Scientist: The surface this nanobody covers is largely helical, a mix of charged and hydrophobic side chains on a TetR family transcriptional regulator from Pseudonocardiaceae.

The target sequence is: MSEVAAMAGVSRQTVYNEFGGKETLAHAVVLNQARICLESVAKAIRAAHDPVAGIRAAVRRTLEISTADPLLTALLTGMRRDALLPFLSVPDLPTLRALTELISRHLRTQLPQLPAASTIFYADTVVRLTVSHLLVPTATTAEAADTVTAIAASVLGPHLAGQPRSRQMRARTGQPRPPTTTGTSSS

The starting binder is: EVKLVESGGGLVQPGGSLRLSCAASGFTFDIVSMGWYRQTPGKQRDLVADILFDGDTQYGDSVKGRFTISRDNTKNTVYLQMNSLKPEDTAVYYCAAGGYYQFYGAYWGQGTQVTVSS

How should I read the comparisons?

Colleague: All structures and outcomes here are model predictions, not measurements. Each design is compared with the template, the best binder so far. Numbering is sequential along each chain, with no antibody scheme.

Scientist: What does F53K do in the binder's CDR2 loop?

Colleague: It is predicted to weaken binding greatly. F53 rests against target L38, E39 and L102, whereas the lysine design cannot be placed reliably. A charged amine is probably a poor replacement for a ring between leucines.

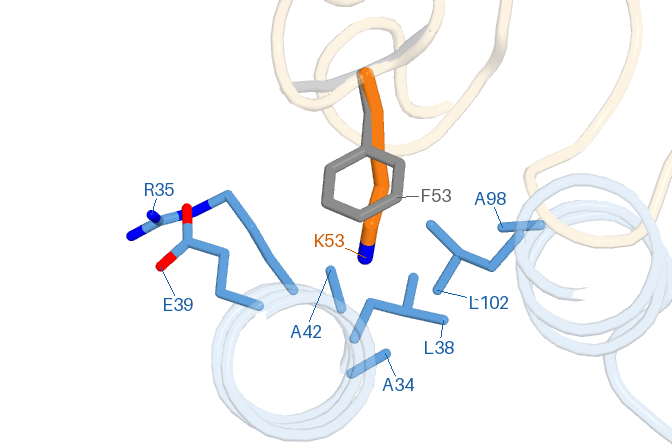
F53K laid onto the template's pose near target L38, E39 and L102, with the old side chain gray, the new one orange and target residues blue. Each close-up shows one of several predicted models, with close polar atoms joined by dashes; the description keeps to bonds found in a majority of the models.

Scientist: And Q102N, in CDR3?

Colleague: That is predicted to be beneficial, and it becomes the template. Neither amide holds a steady target contact. Elsewhere, binder D30 meets target R35 and the binder's G105 backbone hydrogen-bonds to target R97, while binder L52 leaves target E101. The shorter side chain may act indirectly, through loop shape.

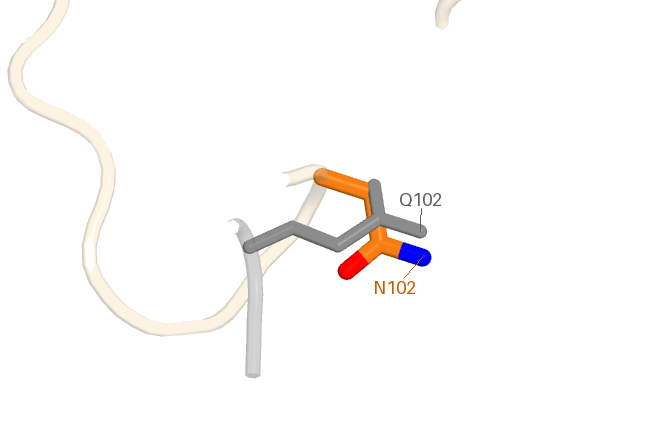
Q102N, with the old binder laid onto the new pose and no target residue close enough to draw.

Scientist: What about I31P+D50S, in CDR1 and CDR2?

Colleague: The pair comes out far behind in the prediction. Binder I31 lies against target L31, L38 and P94, and binder D50 forms a salt bridge with target R105. The new design has no dependable pose. Lost packing, a constrained backbone or the missing charge could each be responsible.

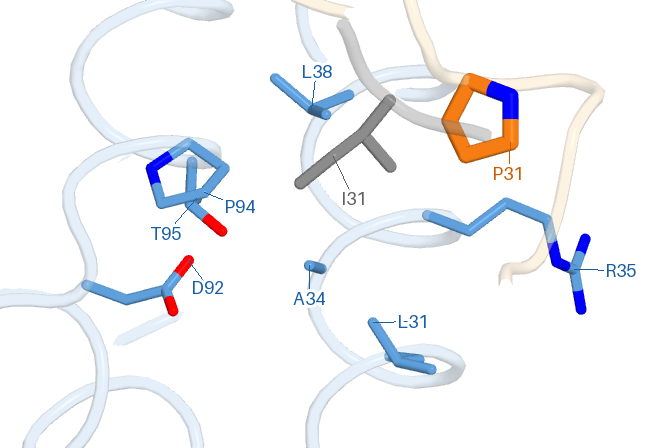
I31P near target L31, R35, L38 and P94.

Scientist: How does G105W in CDR3 fare?

Colleague: It is strongly disfavored by the calculation. The glycine backbone hydrogen-bonds to target R97, but with tryptophan the binder's placement is uncertain. The loop may need glycine's flexibility or small size.

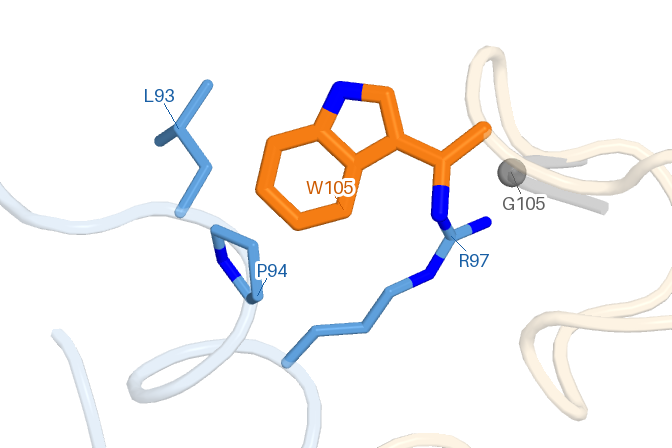
G105W beside target L93, P94 and R97.

Scientist: Suppose CDR2 carries D54K.

Colleague: That design is predicted to bind far more weakly. D54 makes a salt bridge with target R46, and lysine would turn attraction into repulsion. That is an inference, since no reliable pose emerges.

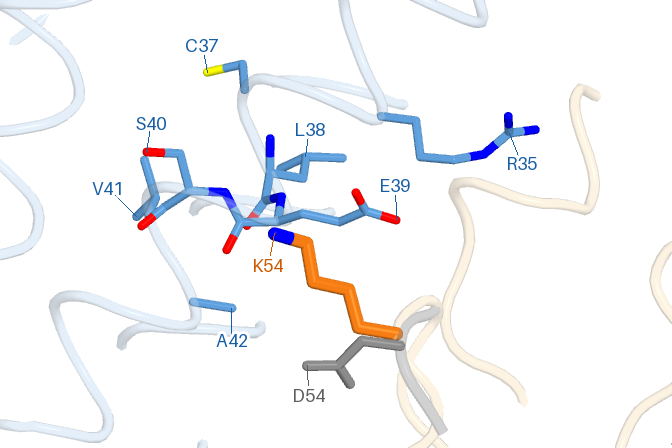
D54K laid onto the template's pose, near target L38, E39 and A42.

Scientist: What happens with D56Q+G98Y, spanning CDR2 and CDR3?

Colleague: Together they are predicted to be highly deleterious. Binder D56 bridges to target R46 and R105, while binder G98 grazes target R97 and E101. Glutamine removes a charge and tyrosine adds bulk, but the resulting complex is uncertain and their effects cannot be separated.

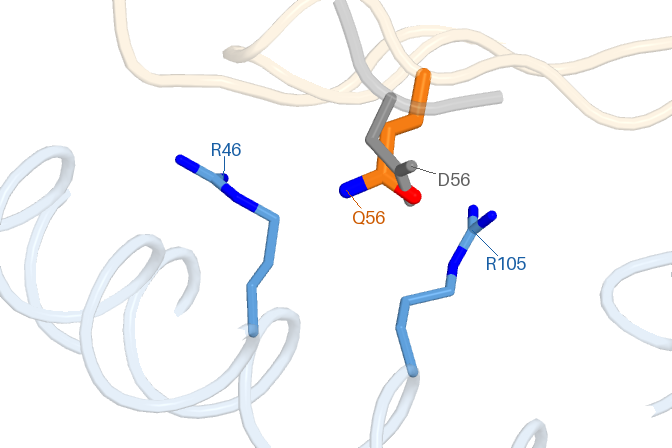
D56Q with target R46 and R105.

Scientist: And T28P+Y101Q, in CDR1 and CDR3?

Colleague: This pair is predicted to strengthen binding, and both join the template. P28 keeps threonine's contact with target L31 and adds target P94, plausible partners for a nonpolar ring. Binder Y101 lies on target I120, whereas Q101 only brushes target R108. The pose shifts, bringing binder L52 onto target E101 and binder F53 onto target A98, while binder D56 loses its bridge to target R46. Neither substitution can take the credit alone.

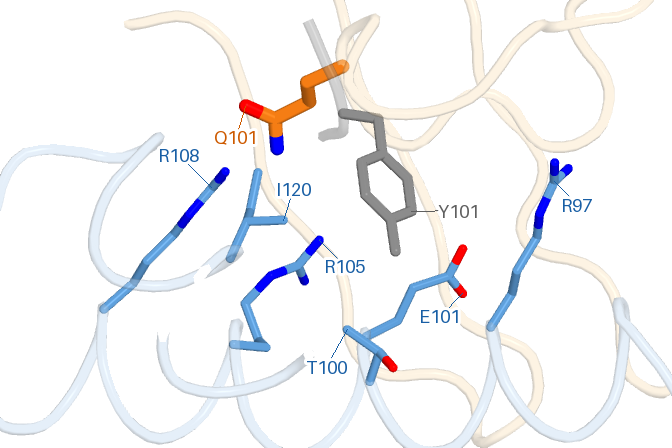
Y101Q among target R97, E101, R108 and I120.

Scientist: What does S33H do in CDR1?

Colleague: Binding is predicted to weaken sharply. Serine hydrogen-bonds to target E101, while histidine merely presses against it. The binder moves, its Y107 gaining a hydrogen bond to target D92, but its F53 leaves target A98 and its Y100 leaves target S104. The ring may be too large here.

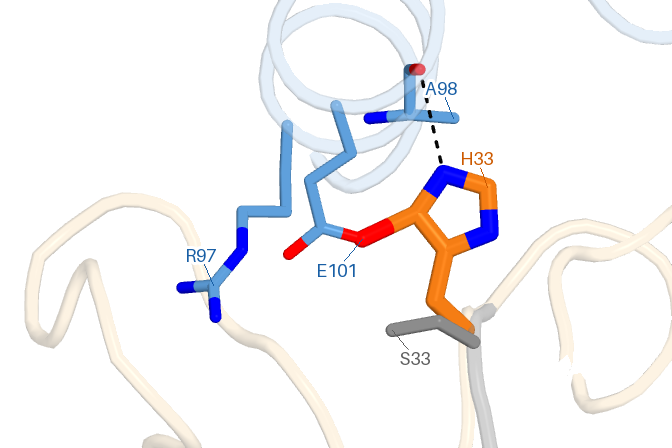
S33H near target R97, A98 and E101.

Scientist: How about F103A in CDR3?

Colleague: The calculation strongly disfavors it. F103 sits against target I120, and alanine makes no lasting contact. Binder Y100 also trades target S104 for target T100, and binder Y104 leaves target R97, so the phenyl ring may support its neighbours too.

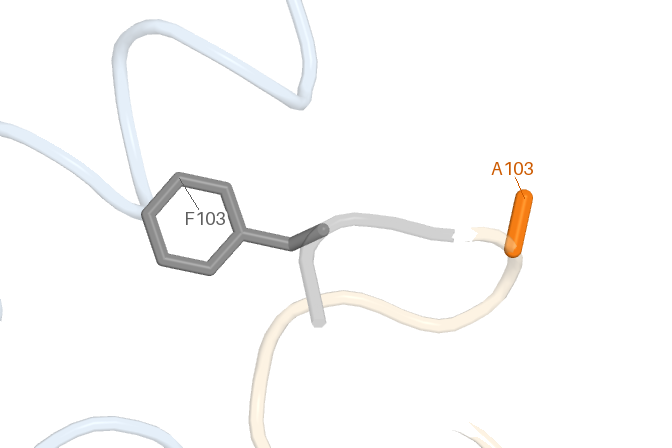
F103A, with the old binder laid onto the new pose and no target residue near enough to show.

Scientist: What of S33E+D56E, in CDR1 and CDR2?

Colleague: It falls far behind in the prediction. Binder E33 gains a salt bridge to target R105, but replaces serine's hydrogen bond to target E101 with a close pair of negative charges. Binder E56 bridges to target R46 instead of R105. The pose shifts, and binder L52 and F53 lose target E101 and A98, respectively. Repulsion is a plausible cause, though neither substitution is isolated.

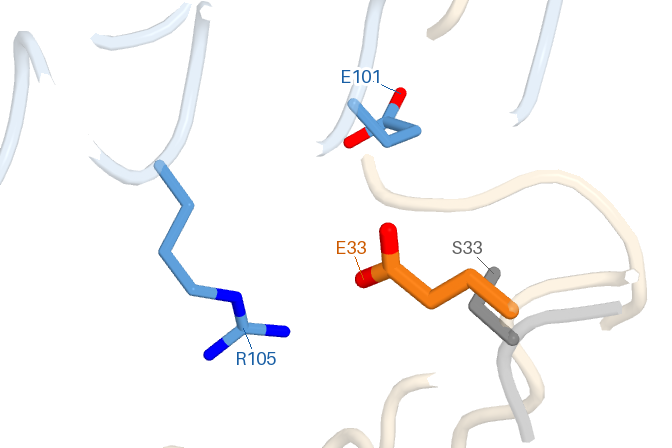
S33E with target E101 and R105.

Scientist: And F53L in CDR2?

Colleague: It is predicted to bind much more weakly. In this template F53 nestles among target L38, A98 and L102, and leucine yields no trustworthy pose. Taken with lysine, this suggests that the site needs the ring's size or shape as well as hydrophobicity.

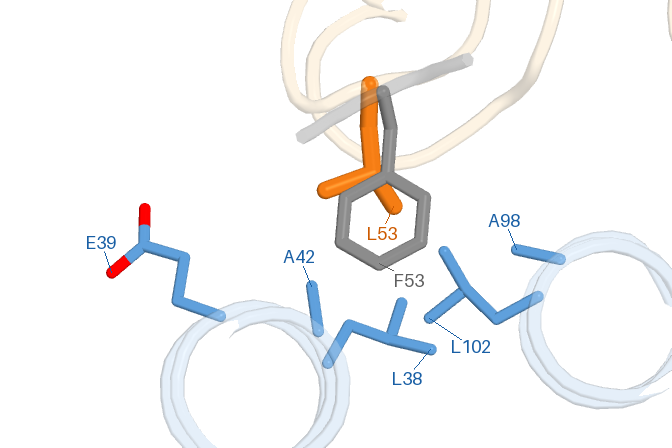
F53L among target L38, A98 and L102.

Scientist: What does F103L do in CDR3?

Colleague: It is predicted to be deleterious, though less so than alanine. Leucine keeps the contact with target I120 and adds target D124. As the pose shifts, binder Y104 gains a hydrogen bond to target D124, while binder Y100 loses packing against target S104. These contacts do not clearly explain the decline; leucine may only partly replace the ring.

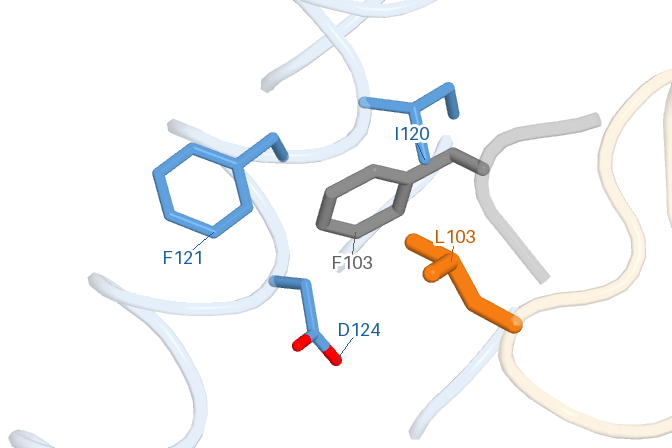
F103L near target I120, F121 and D124, with the old binder laid onto the new pose.

Scientist: How does I31W in CDR1 compare?

Colleague: It is heavily disfavored by the calculation. Isoleucine fits against target R35, L38 and P94, while the tryptophan design finds no convincing placement. Its indole probably does not fit that space.

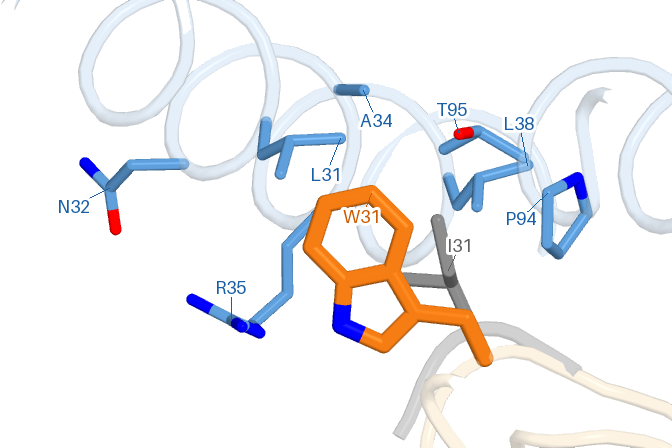
I31W near target R35, L38 and P94.

Scientist: Consider D56R+Y100V, in CDR2 and CDR3.

Colleague: The combination is predicted to weaken binding greatly. Binder position 56 loses its salt bridge to target R105 and puts a positive charge near target R46. Binder Y100 contacts target E101, S104 and I120, hydrogen-bonding to the serine, whereas valine scarcely reaches the isoleucine. The shifted pose gives binder Y104 new contacts with target L96 and R97, apparently too little compensation. Either substitution could be costly.

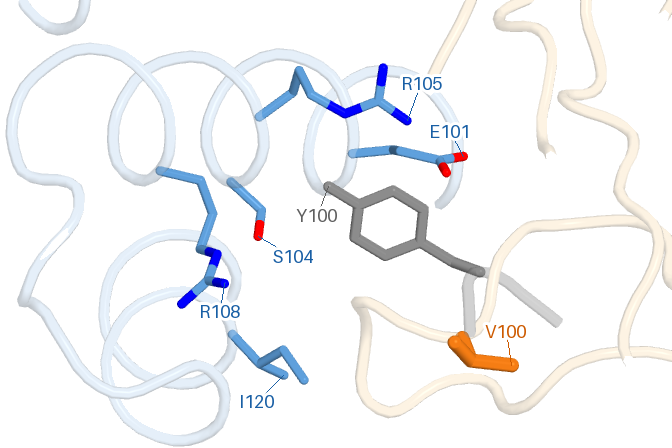
Y100V near target E101, S104 and I120.

Scientist: What about D54F in CDR2?

Colleague: It comes out far behind in the prediction. D54 touches target A42 and pairs with target R46, and phenylalanine leaves the pose unresolved. Both this and lysine remove the carboxylate, which suggests the salt bridge matters.

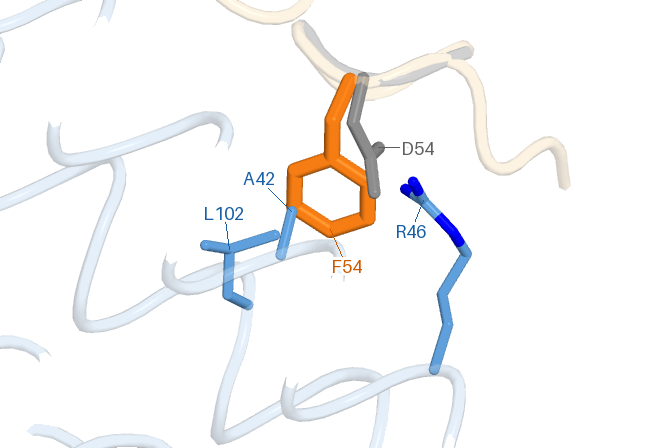
D54F laid onto the template's pose, near target A42, R46 and L102.

Scientist: And D30T in CDR1?

Colleague: It is predicted to be roughly neutral, so the template keeps D30. The salt bridge to target R35 gives way to a backbone hydrogen bond with that residue. Binder P28, I31 and L52 gain contacts with target F87, L31 and L102, respectively, perhaps offsetting the lost charge.

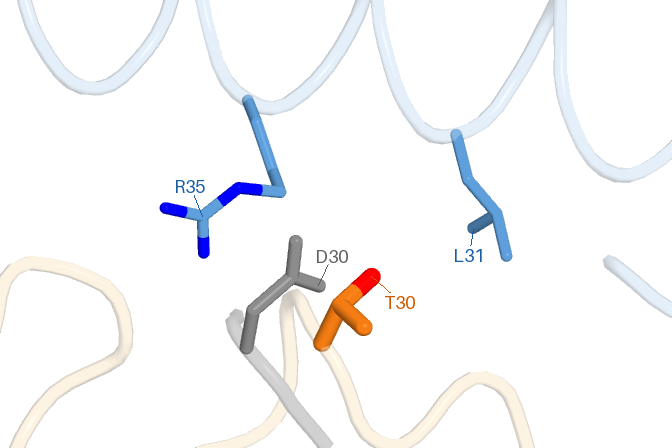
D30T beside target L31 and R35.

Scientist: How does S33Y fare in that loop?

Colleague: The design is predicted to bind far more weakly. Tyrosine lies against target E101 and R105 and hydrogen-bonds to target R108, but serine's bond to target E101 is gone. The pose shifts, costing binder L52, F53 and Y100 contacts, although binder Y104 gains a hydrogen bond to target D124. As with histidine, bulk seems to displace the binder.

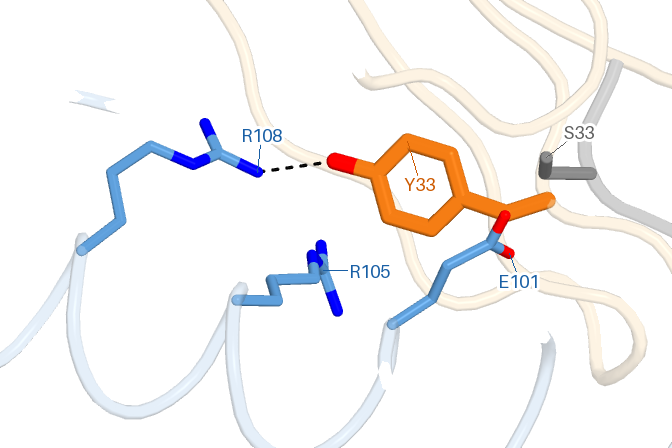
S33Y with target E101, R105 and R108.

Scientist: What does Q58E do in CDR2?

Colleague: This design is predicted to bind more tightly and becomes the template. Glutamine simply rests on target R105, while glutamate contacts target R105 and R108 and forms salt bridges with both. The side chains are similar in size, so the added charge is the likely reason.

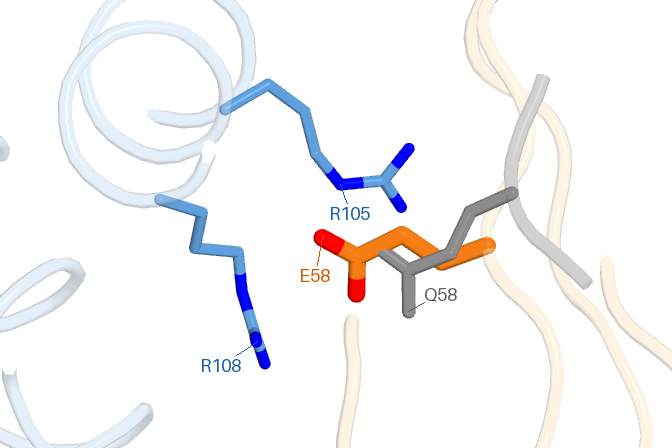
Q58E with target R105 and R108.

Scientist: Which design is best overall?

Colleague: The one carrying T28P+Q58E+Y101Q+Q102N. It comes out far ahead of the start in the prediction, with a confidently modelled interface in which binder Q101 also hydrogen-bonds to target R108.

Its sequence is: EVKLVESGGGLVQPGGSLRLSCAASGFPFDIVSMGWYRQTPGKQRDLVADILFDGDTEYGDSVKGRFTISRDNTKNTVYLQMNSLKPEDTAVYYCAAGGYQNFYGAYWGQGTQVTVSS

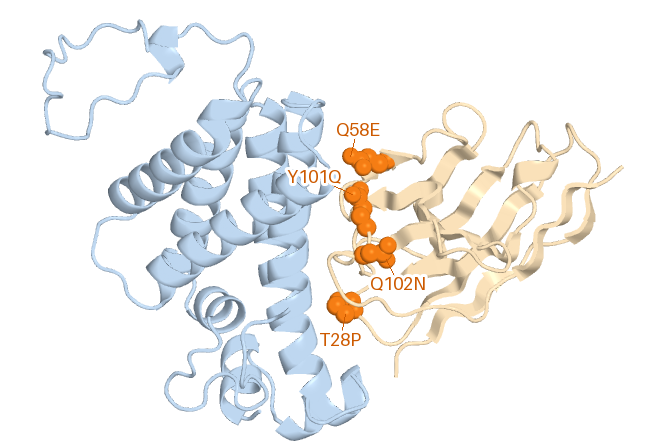
The final complex, with the target pale blue, the binder pale orange and side chains that differ from the start as orange spheres.

Scientist: So what does this target want from a binder?

Colleague: The predictions favor an acidic CDR2, with binder D54 facing target R46, binder D50 and D56 facing target R105, and binder E58 reaching target R105 and R108. The evidence for D50 and D56 is less direct, because they change only in paired substitutions.

They also favor hydrophobic side chains of particular shapes: binder I31 against target L38 and P94, binder F53 against target L38 and L102, and binder F103 and probably Y100 against target I120. Small residues are preferred at binder S33, which hydrogen-bonds to target E101, and at binder G105. Binder N102 is favored without a direct contact, P28 and Q101 are favored as a pair, and position 30 tolerates threonine.

The calculation disfavors bulk at binder positions 31, 33 and 105, trading either phenylalanine for the nonaromatic residues tried, and designs that strip the CDR2 acids or place like charges together.